The binder covers a largely nonpolar surface of the tail fiber domain-containing protein from Lacihabitans soyangensis, a patch formed by helices and the loops and strands beside them. All structures and effects on binding described here are computational calls from a prediction model, and none is a measurement.

Target sequence: MKRSGTATGAYNNVSDIRLKKDIKPLLSSLSKLNKLKGFNYYWKTDSSSSSLKTGVIAQEIKEIFPELVQEDEKGVLSVNYIGLIPHLVEAVKDQNQQIQTLK

Starting sequence of the 86-residue minibinder: GNEEVKAEMKPLIAELKAVIEKMDNPNVPTPIKLLEAMEAILNGNGDVNFDVEDFEDEDDDDEAMMAKMEKMIAKLVIAVIKLLKS

In silico complex, binder last:
């Protein structure tokens, strides 16, 4: 019980329904995910020998999934990537269901 | 520790893999391979086939594992978005 909030950030990973309140289904995950864009980039600190990175930008995630983004005292945004997985599941299920409905 | 995180992630990864496998789409293999690699890491298998990353020799540290998982989730998000748009 003590550990359910100790590590802060992503460490509240206990999934027991009895520890949750105000449970609501995820809505519009497919349309929300379709708004995201993938990017290739380099960190500003990367050297010329560094490999190309692929990812998402926290500022774009904040516009679409503000609950998954936190800001530290320096104003740097971070993303709860694990929290995106349920949205990925719902988006794929929604698309699969739409495809089957059109058949 | 990270055992609680692993217990949370395993069913989510398994469900995502299952729903993606049902799709008839040429872009399916990429996220499936990522999901299989993530499952292996969560199950304690350090010799997974998805070994293009530099973290192969840091598998036994919980912080290194979580950093690797976050990097893989970012790649997974991009792969799934591409799949959904294709």

The binder's first helix lies along the target's Ile82, Ile85, Pro86, Val89 and Val92, with a salt bridge from binder Glu15 to target Lys93. Its third helix meets the target's Tyr81, Leu84 and Leu88 and reaches toward Leu36 and Thr54. Each design below makes one substitution in the baseline, meaning the best design so far, which is initially the starting sequence.

Is the V19L design, changed in the binder's first helix, predicted to bind the target more tightly than the baseline does?

Result: No, just as tightly. Binder Val19 rests against the target's Val92 and Lys93 and makes a backbone hydrogen bond to Asn96. Leucine keeps only the Lys93 contact, while binder Leu16 picks up Val92 and binder Lys85 loses its hydrogen bond to the target's Leu36 backbone. The longer side chain seems merely to redistribute the packing, and it is not kept.

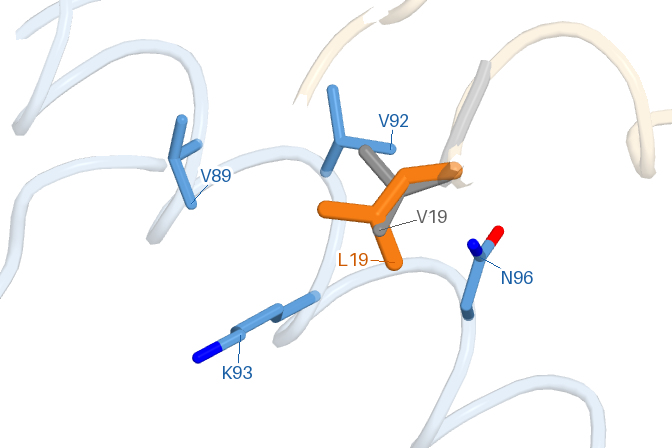
V19L near the target's Val89, Val92, Lys93 and Asn96, with the old side chain gray, the new one orange and target residues blue. In every panel, a dashed line is a polar contact in that particular model; the text goes by what most predictions agree on, which may be fewer bonds.

Is the E53P design, changed in a binder loop, predicted to bind more strongly?

Result: No, it appears comparable. Neither glutamate nor proline makes lasting contact with the target. Proline removes a charge and restricts the backbone, but probably too far from the interface to matter. The baseline stays.

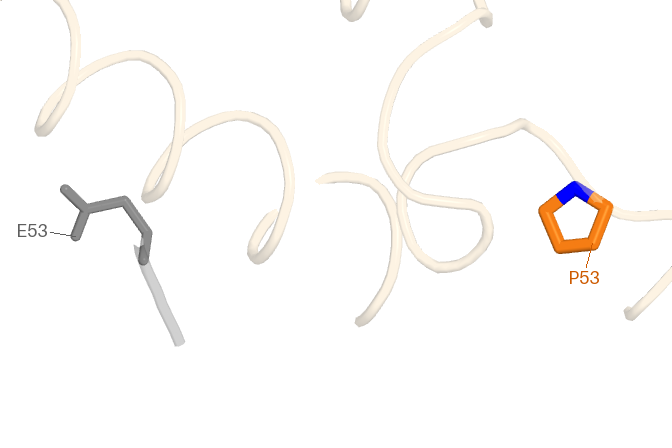
E53P, with the old binder overlaid on the new pose and no target residue near enough to draw.

With V77F in the binder's third helix, is binding expected to rise, fall or hold?

Result: It is likely to hold. Binder Val77 touches the target's Leu84 and Leu88. The phenylalanine ring keeps Leu84, gives up Leu88 and reaches Leu33, Leu36 and Val56. Meanwhile, binder Ile81 shifts from target Leu36 to Leu33, and binder Lys85 loses its hydrogen bond to the target's Asn34 backbone. These greasy surroundings accommodate a ring, but gains and losses may cancel. Valine stays.

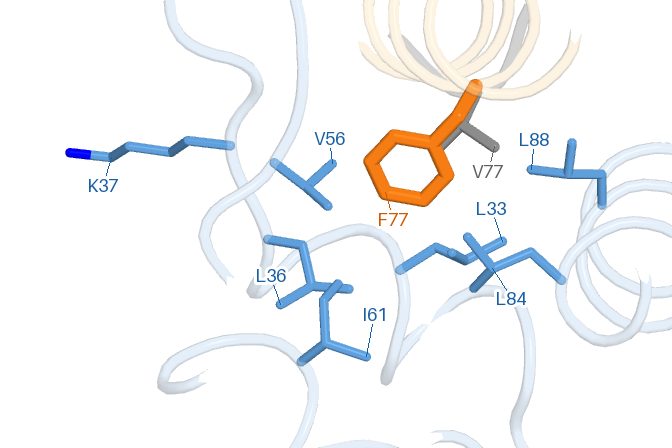
V77F among the target's Leu33, Leu36, Lys37, Val56, Ile61, Leu84 and Leu88.

Does L12M, in the first helix, give a tighter predicted complex than the baseline?

Result: No, an equally tight one. Methionine lies against the target's Ile85 and Pro86, as binder Leu12 does. The two side chains are nonpolar and similar in size, so either seems able to cover this spot. Leucine is retained.

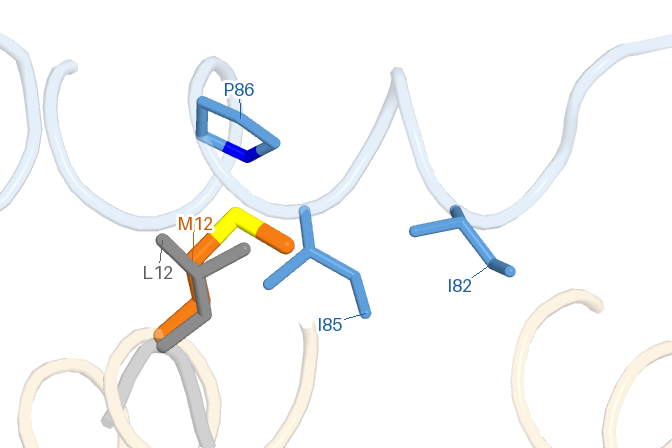
L12M beside the target's Ile82, Ile85 and Pro86.

Is the I81M design, changed in the third helix, modelled as a stronger binder?

Result: No, it looks similar. Binder Ile81 touches the target's Leu36, and the longer methionine adds Lys37. However, binder Lys85 loses its contact with target Asn34 and its hydrogen bonds to the Asn34 and Leu36 backbone. The extra reach may be offset next door, and the substitution is dropped.

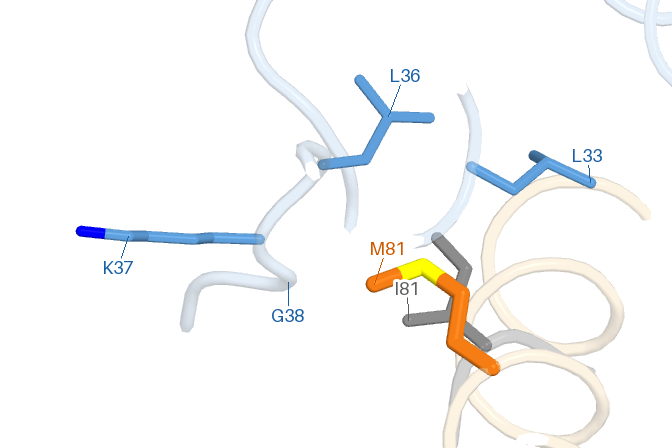
I81M with the target's Leu33, Leu36, Lys37 and Gly38.

Is V5M, early in the first helix, expected to strengthen, weaken or preserve binding?

Result: It is likely to preserve it. Binder Val5 only grazes the target's Ile82, and methionine does no more. Added length at this fringe finds no new surface to bury, so the baseline is unchanged.

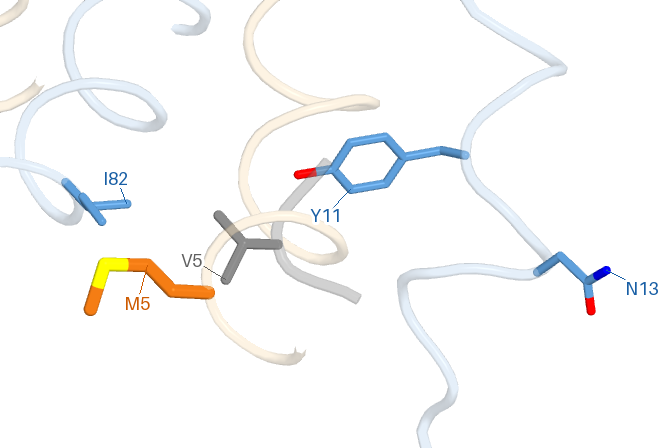
V5M near the target's Tyr11, Asn13 and Ile82.

Is the A74V design, changed in the third helix, predicted to hold the target more tightly?

Result: No, about as tightly. Binder Ala74 sits against the target's Tyr81. Valine keeps that contact and extends to Gly55, while binder Lys85 loses its hydrogen bond to the target's Leu36 backbone. There is apparently room for a branched side chain, but little reward for it. Valine is not adopted.

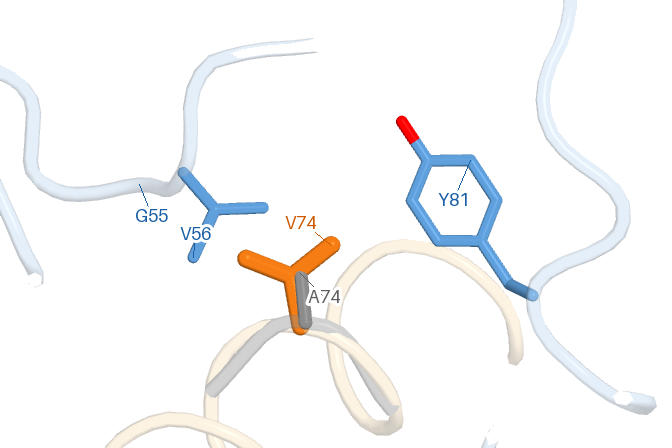
A74V next to the target's Gly55, Val56 and Tyr81.

Does E8R, in the first helix, make predicted binding stronger?

Result: No, it appears comparable. Binder Glu8 leans on the target's Val14, whereas arginine merely brushes Asn13. Reversing the charge creates no salt bridge, and the Val14 contact seems dispensable. The baseline stands.

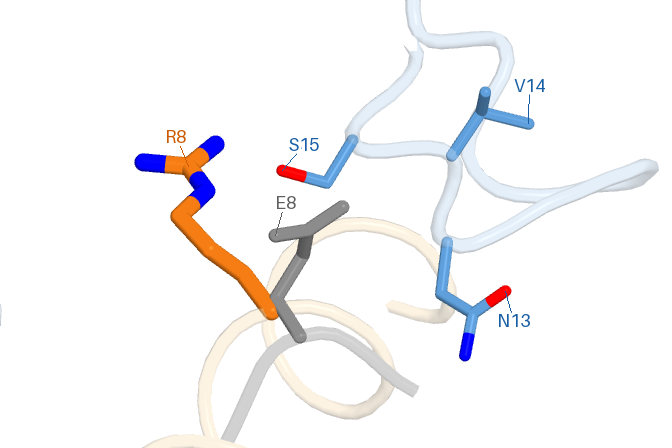
E8R alongside the target's Asn13, Val14 and Ser15.

Is the A74L design, changed in the third helix, expected to gain, lose or keep binding?

Result: It is likely to keep it. Where alanine touches only the target's Tyr81, leucine also reaches Thr54, Gly55 and Val56. Yet binder Ile78 loses Thr54 and Gly55, and binder Ile81 trades target Leu36 for Leu33. Leucine largely takes over surface that a neighbor already covers, which may explain why bulk again brings no benefit. It is not carried forward.

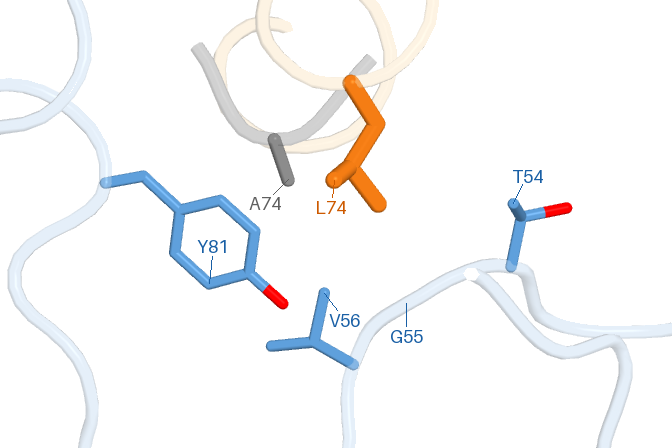
A74L against the target's Thr54, Gly55, Val56 and Tyr81.

Is the E8L design, changed in the first helix, computed to bind more tightly than the baseline?

Result: No, just as tightly. Leucine gives up the glutamate's contact with target Val14 and only skims Ser15. A hydrophobic side chain helps when it can be buried, and this one appears to find no pocket. Glutamate stays.

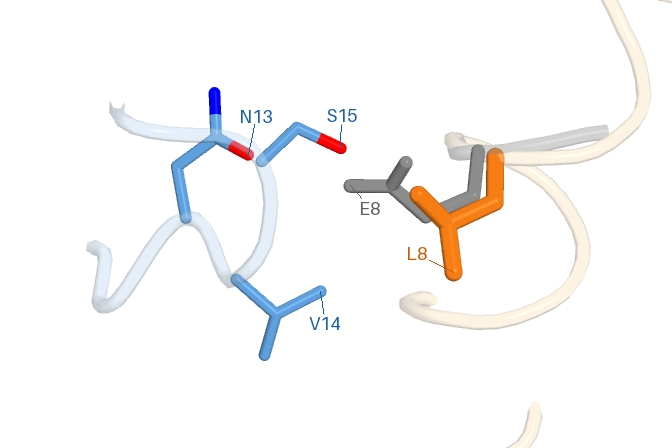
E8L by the target's Asn13, Val14 and Ser15.

Is E4K, near the start of the first helix, predicted to strengthen binding?

Result: No, binding appears much the same. Binder Glu4 has glancing contact with the target's Asn13 and Val14, and lysine has no consistent partner. Charge at this outer edge seems unimportant, and the substitution is set aside.

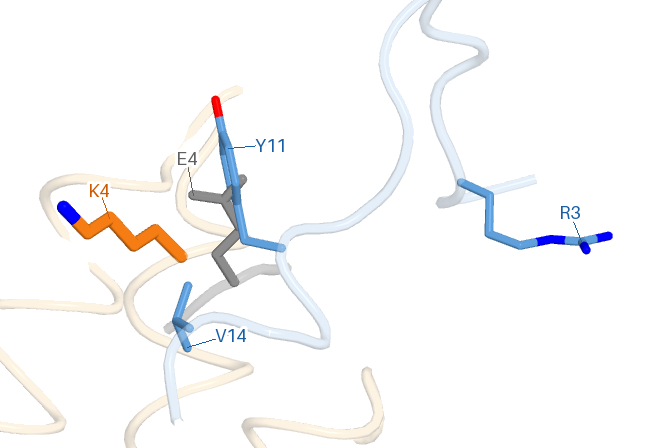
E4K with the target's Arg3, Tyr11 and Val14.

With E8T in the first helix, is the design expected to keep, gain or lose binding?

Result: It is likely to keep it. The glutamate's packing against target Val14 gives way to faint contacts with Val14, Ser15 and Ile82. Acidic, basic, nonpolar and small polar residues all fare alike here, suggesting that the position contributes little. The baseline remains the starting sequence.

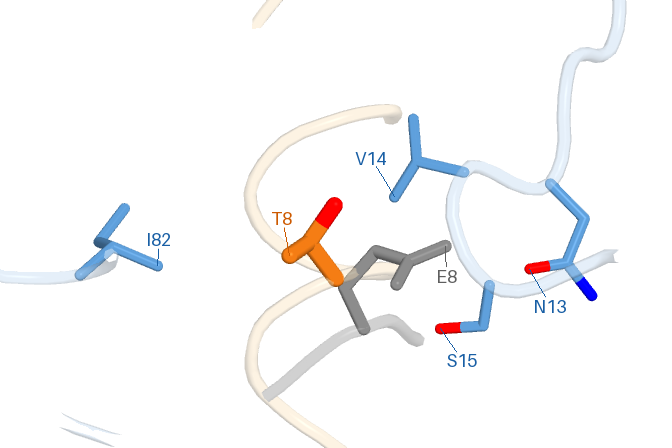
E8T near the target's Asn13, Val14, Ser15 and Ile82.

Is the M23R design, changed in the loop after the first helix, predicted to bind more tightly?

Result: Yes, more tightly. Binder Met23 touches the target's Val92. Arginine instead lies along Gln95, Asn96 and Ile99 and hydrogen bonds to Gln95. The target helix turns more polar here, which plausibly suits a side chain with a long aliphatic stem for packing and a tip that donates hydrogen bonds. M23R joins the baseline.

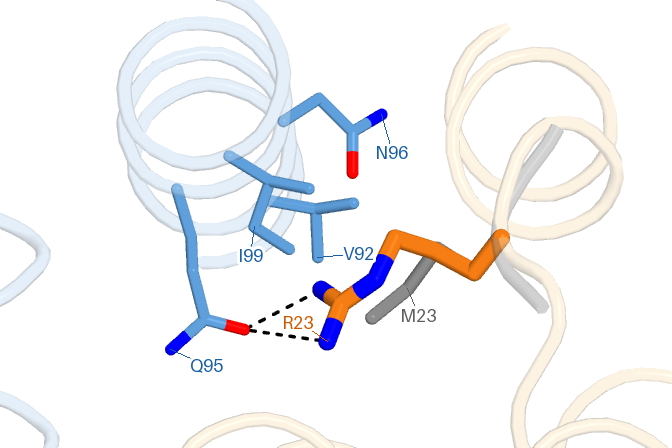
M23R with the target's Val92, Gln95, Asn96 and Ile99.

With Arg23 now in the binder, is V19L predicted to give stronger binding?

Result: No, it appears comparable. This time leucine preserves the valine's contacts with target Val92 and Lys93 and its backbone hydrogen bond to Asn96, and adds Val89. Binder Leu16 gains target Val92, but binder Arg23 no longer rests against Asn96. Leucine seems tolerated without advantage in either background, so valine stays.

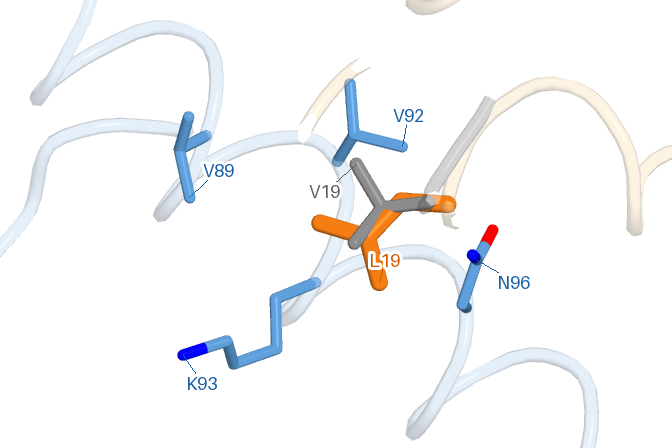
V19L in the M23R background, with the target's Val89, Val92, Lys93 and Asn96.

Is A74P, in the third helix, expected to raise, lower or maintain binding?

Result: It is likely to raise it. Proline touches the target's Tyr81, as alanine does. Binder Lys75 gains target Thr54, while binder Glu70, Ile73 and Leu76 lose target Tyr81, Ile85 and Leu88, respectively. These contacts do not readily explain the gain. Since valine and leucine bring none, proline may act through backbone shape, subtly resetting the helix. A74P is carried forward with M23R.

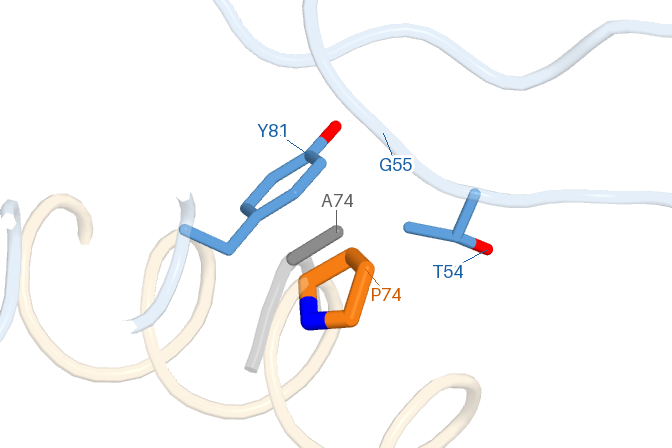
A74P beside the target's Thr54, Gly55 and Tyr81.

Does the E4A design, changed in the first helix, bind more tightly than this baseline in the prediction?

Result: No, equally tightly. Alanine loses the slight touch between binder Glu4 and target Val14, and binder Lys75 loses target Thr54. As with lysine at this position, the glutamate does not seem to be missed. The baseline is unchanged.

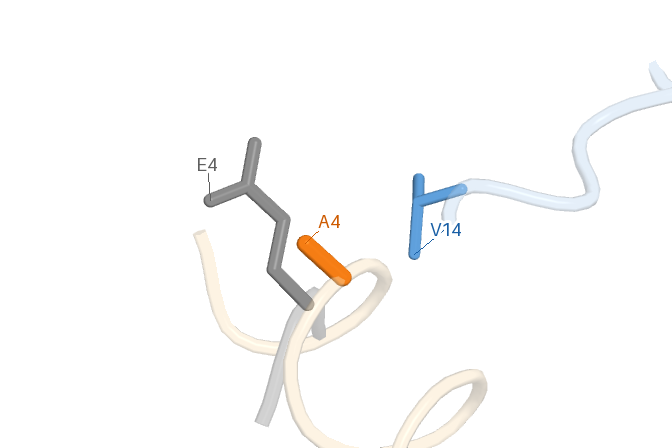
E4A near the target's Val14.

Is the I78V design, changed in the third helix, predicted to bind more strongly?

Result: Yes, it appears to bind more strongly. Valine, one carbon smaller, keeps the isoleucine's contacts with the target's Gly38, Thr54 and Gly55. Binder Val77 gains target Tyr81, while binder Ile81 loses target Leu36. Glycines leave the target's backbone exposed, and a shorter side chain may let the helix settle against it more comfortably. I78V is kept.

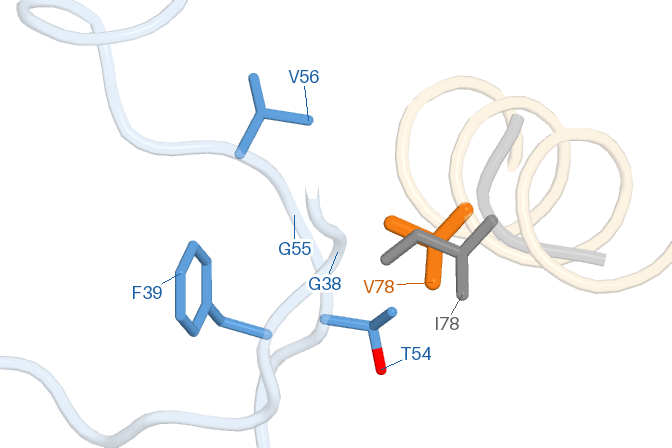
I78V facing the target's Gly38, Phe39, Thr54, Gly55 and Val56.

The best design overall combines M23R, A74P and I78V. Its predicted binding is far better than that of the starting design, and its interface is modelled with confidence.

Final sequence: GNEEVKAEMKPLIAELKAVIEKRDNPNVPTPIKLLEAMEAILNGNGDVNFDVEDFEDEDDDDEAMMAKMEKMIPKLVVAVIKLLKS

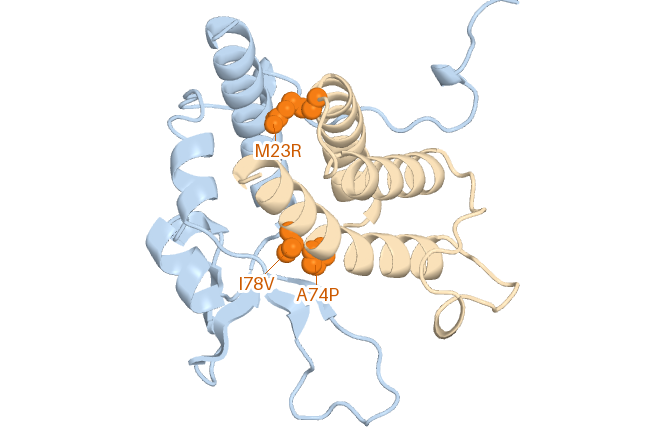
The final complex, with the target pale blue, the binder pale orange and the side chains that differ from the start as orange spheres.

On this target, the predictions favor a nonpolar core with polar contacts at its rim. Binder Met9, Leu12, Leu16, Val19 and Ile20 cover the target's helical surface from Ile82 to Val92. Binder Ile73, Val77, Val80, Ile81 and Leu84 meet the target's Tyr81, Ile82, Leu84, Leu88, Leu30 and Leu33. At the rim, binder Glu15 pairs with target Lys93, and binder Lys85 hydrogen bonds to the backbone of target Asn34 and Leu36. Many of these positions are never varied, so their roles are inferred from the models, and the Lys85 bonds can be lost without a predicted penalty.

The clearest predicted preferences are for arginine at binder position 23, which in the final model hydrogen bonds to both Gln95 and Asn96 of the target, proline at 74 against target Tyr81, and a compact valine at 78 against target Gly38, Thr54 and Gly55. The predictions give no reason to add bulk at binder positions 19, 74 or 77, or to swap in methionine at 12 or 81. Nor do they reward the changes in charge, size or flexibility tried at 4, 5, 8 and 53. Above all, avoid judging a side chain by its reach alone, because on this surface its new contacts often come at a neighbor's expense.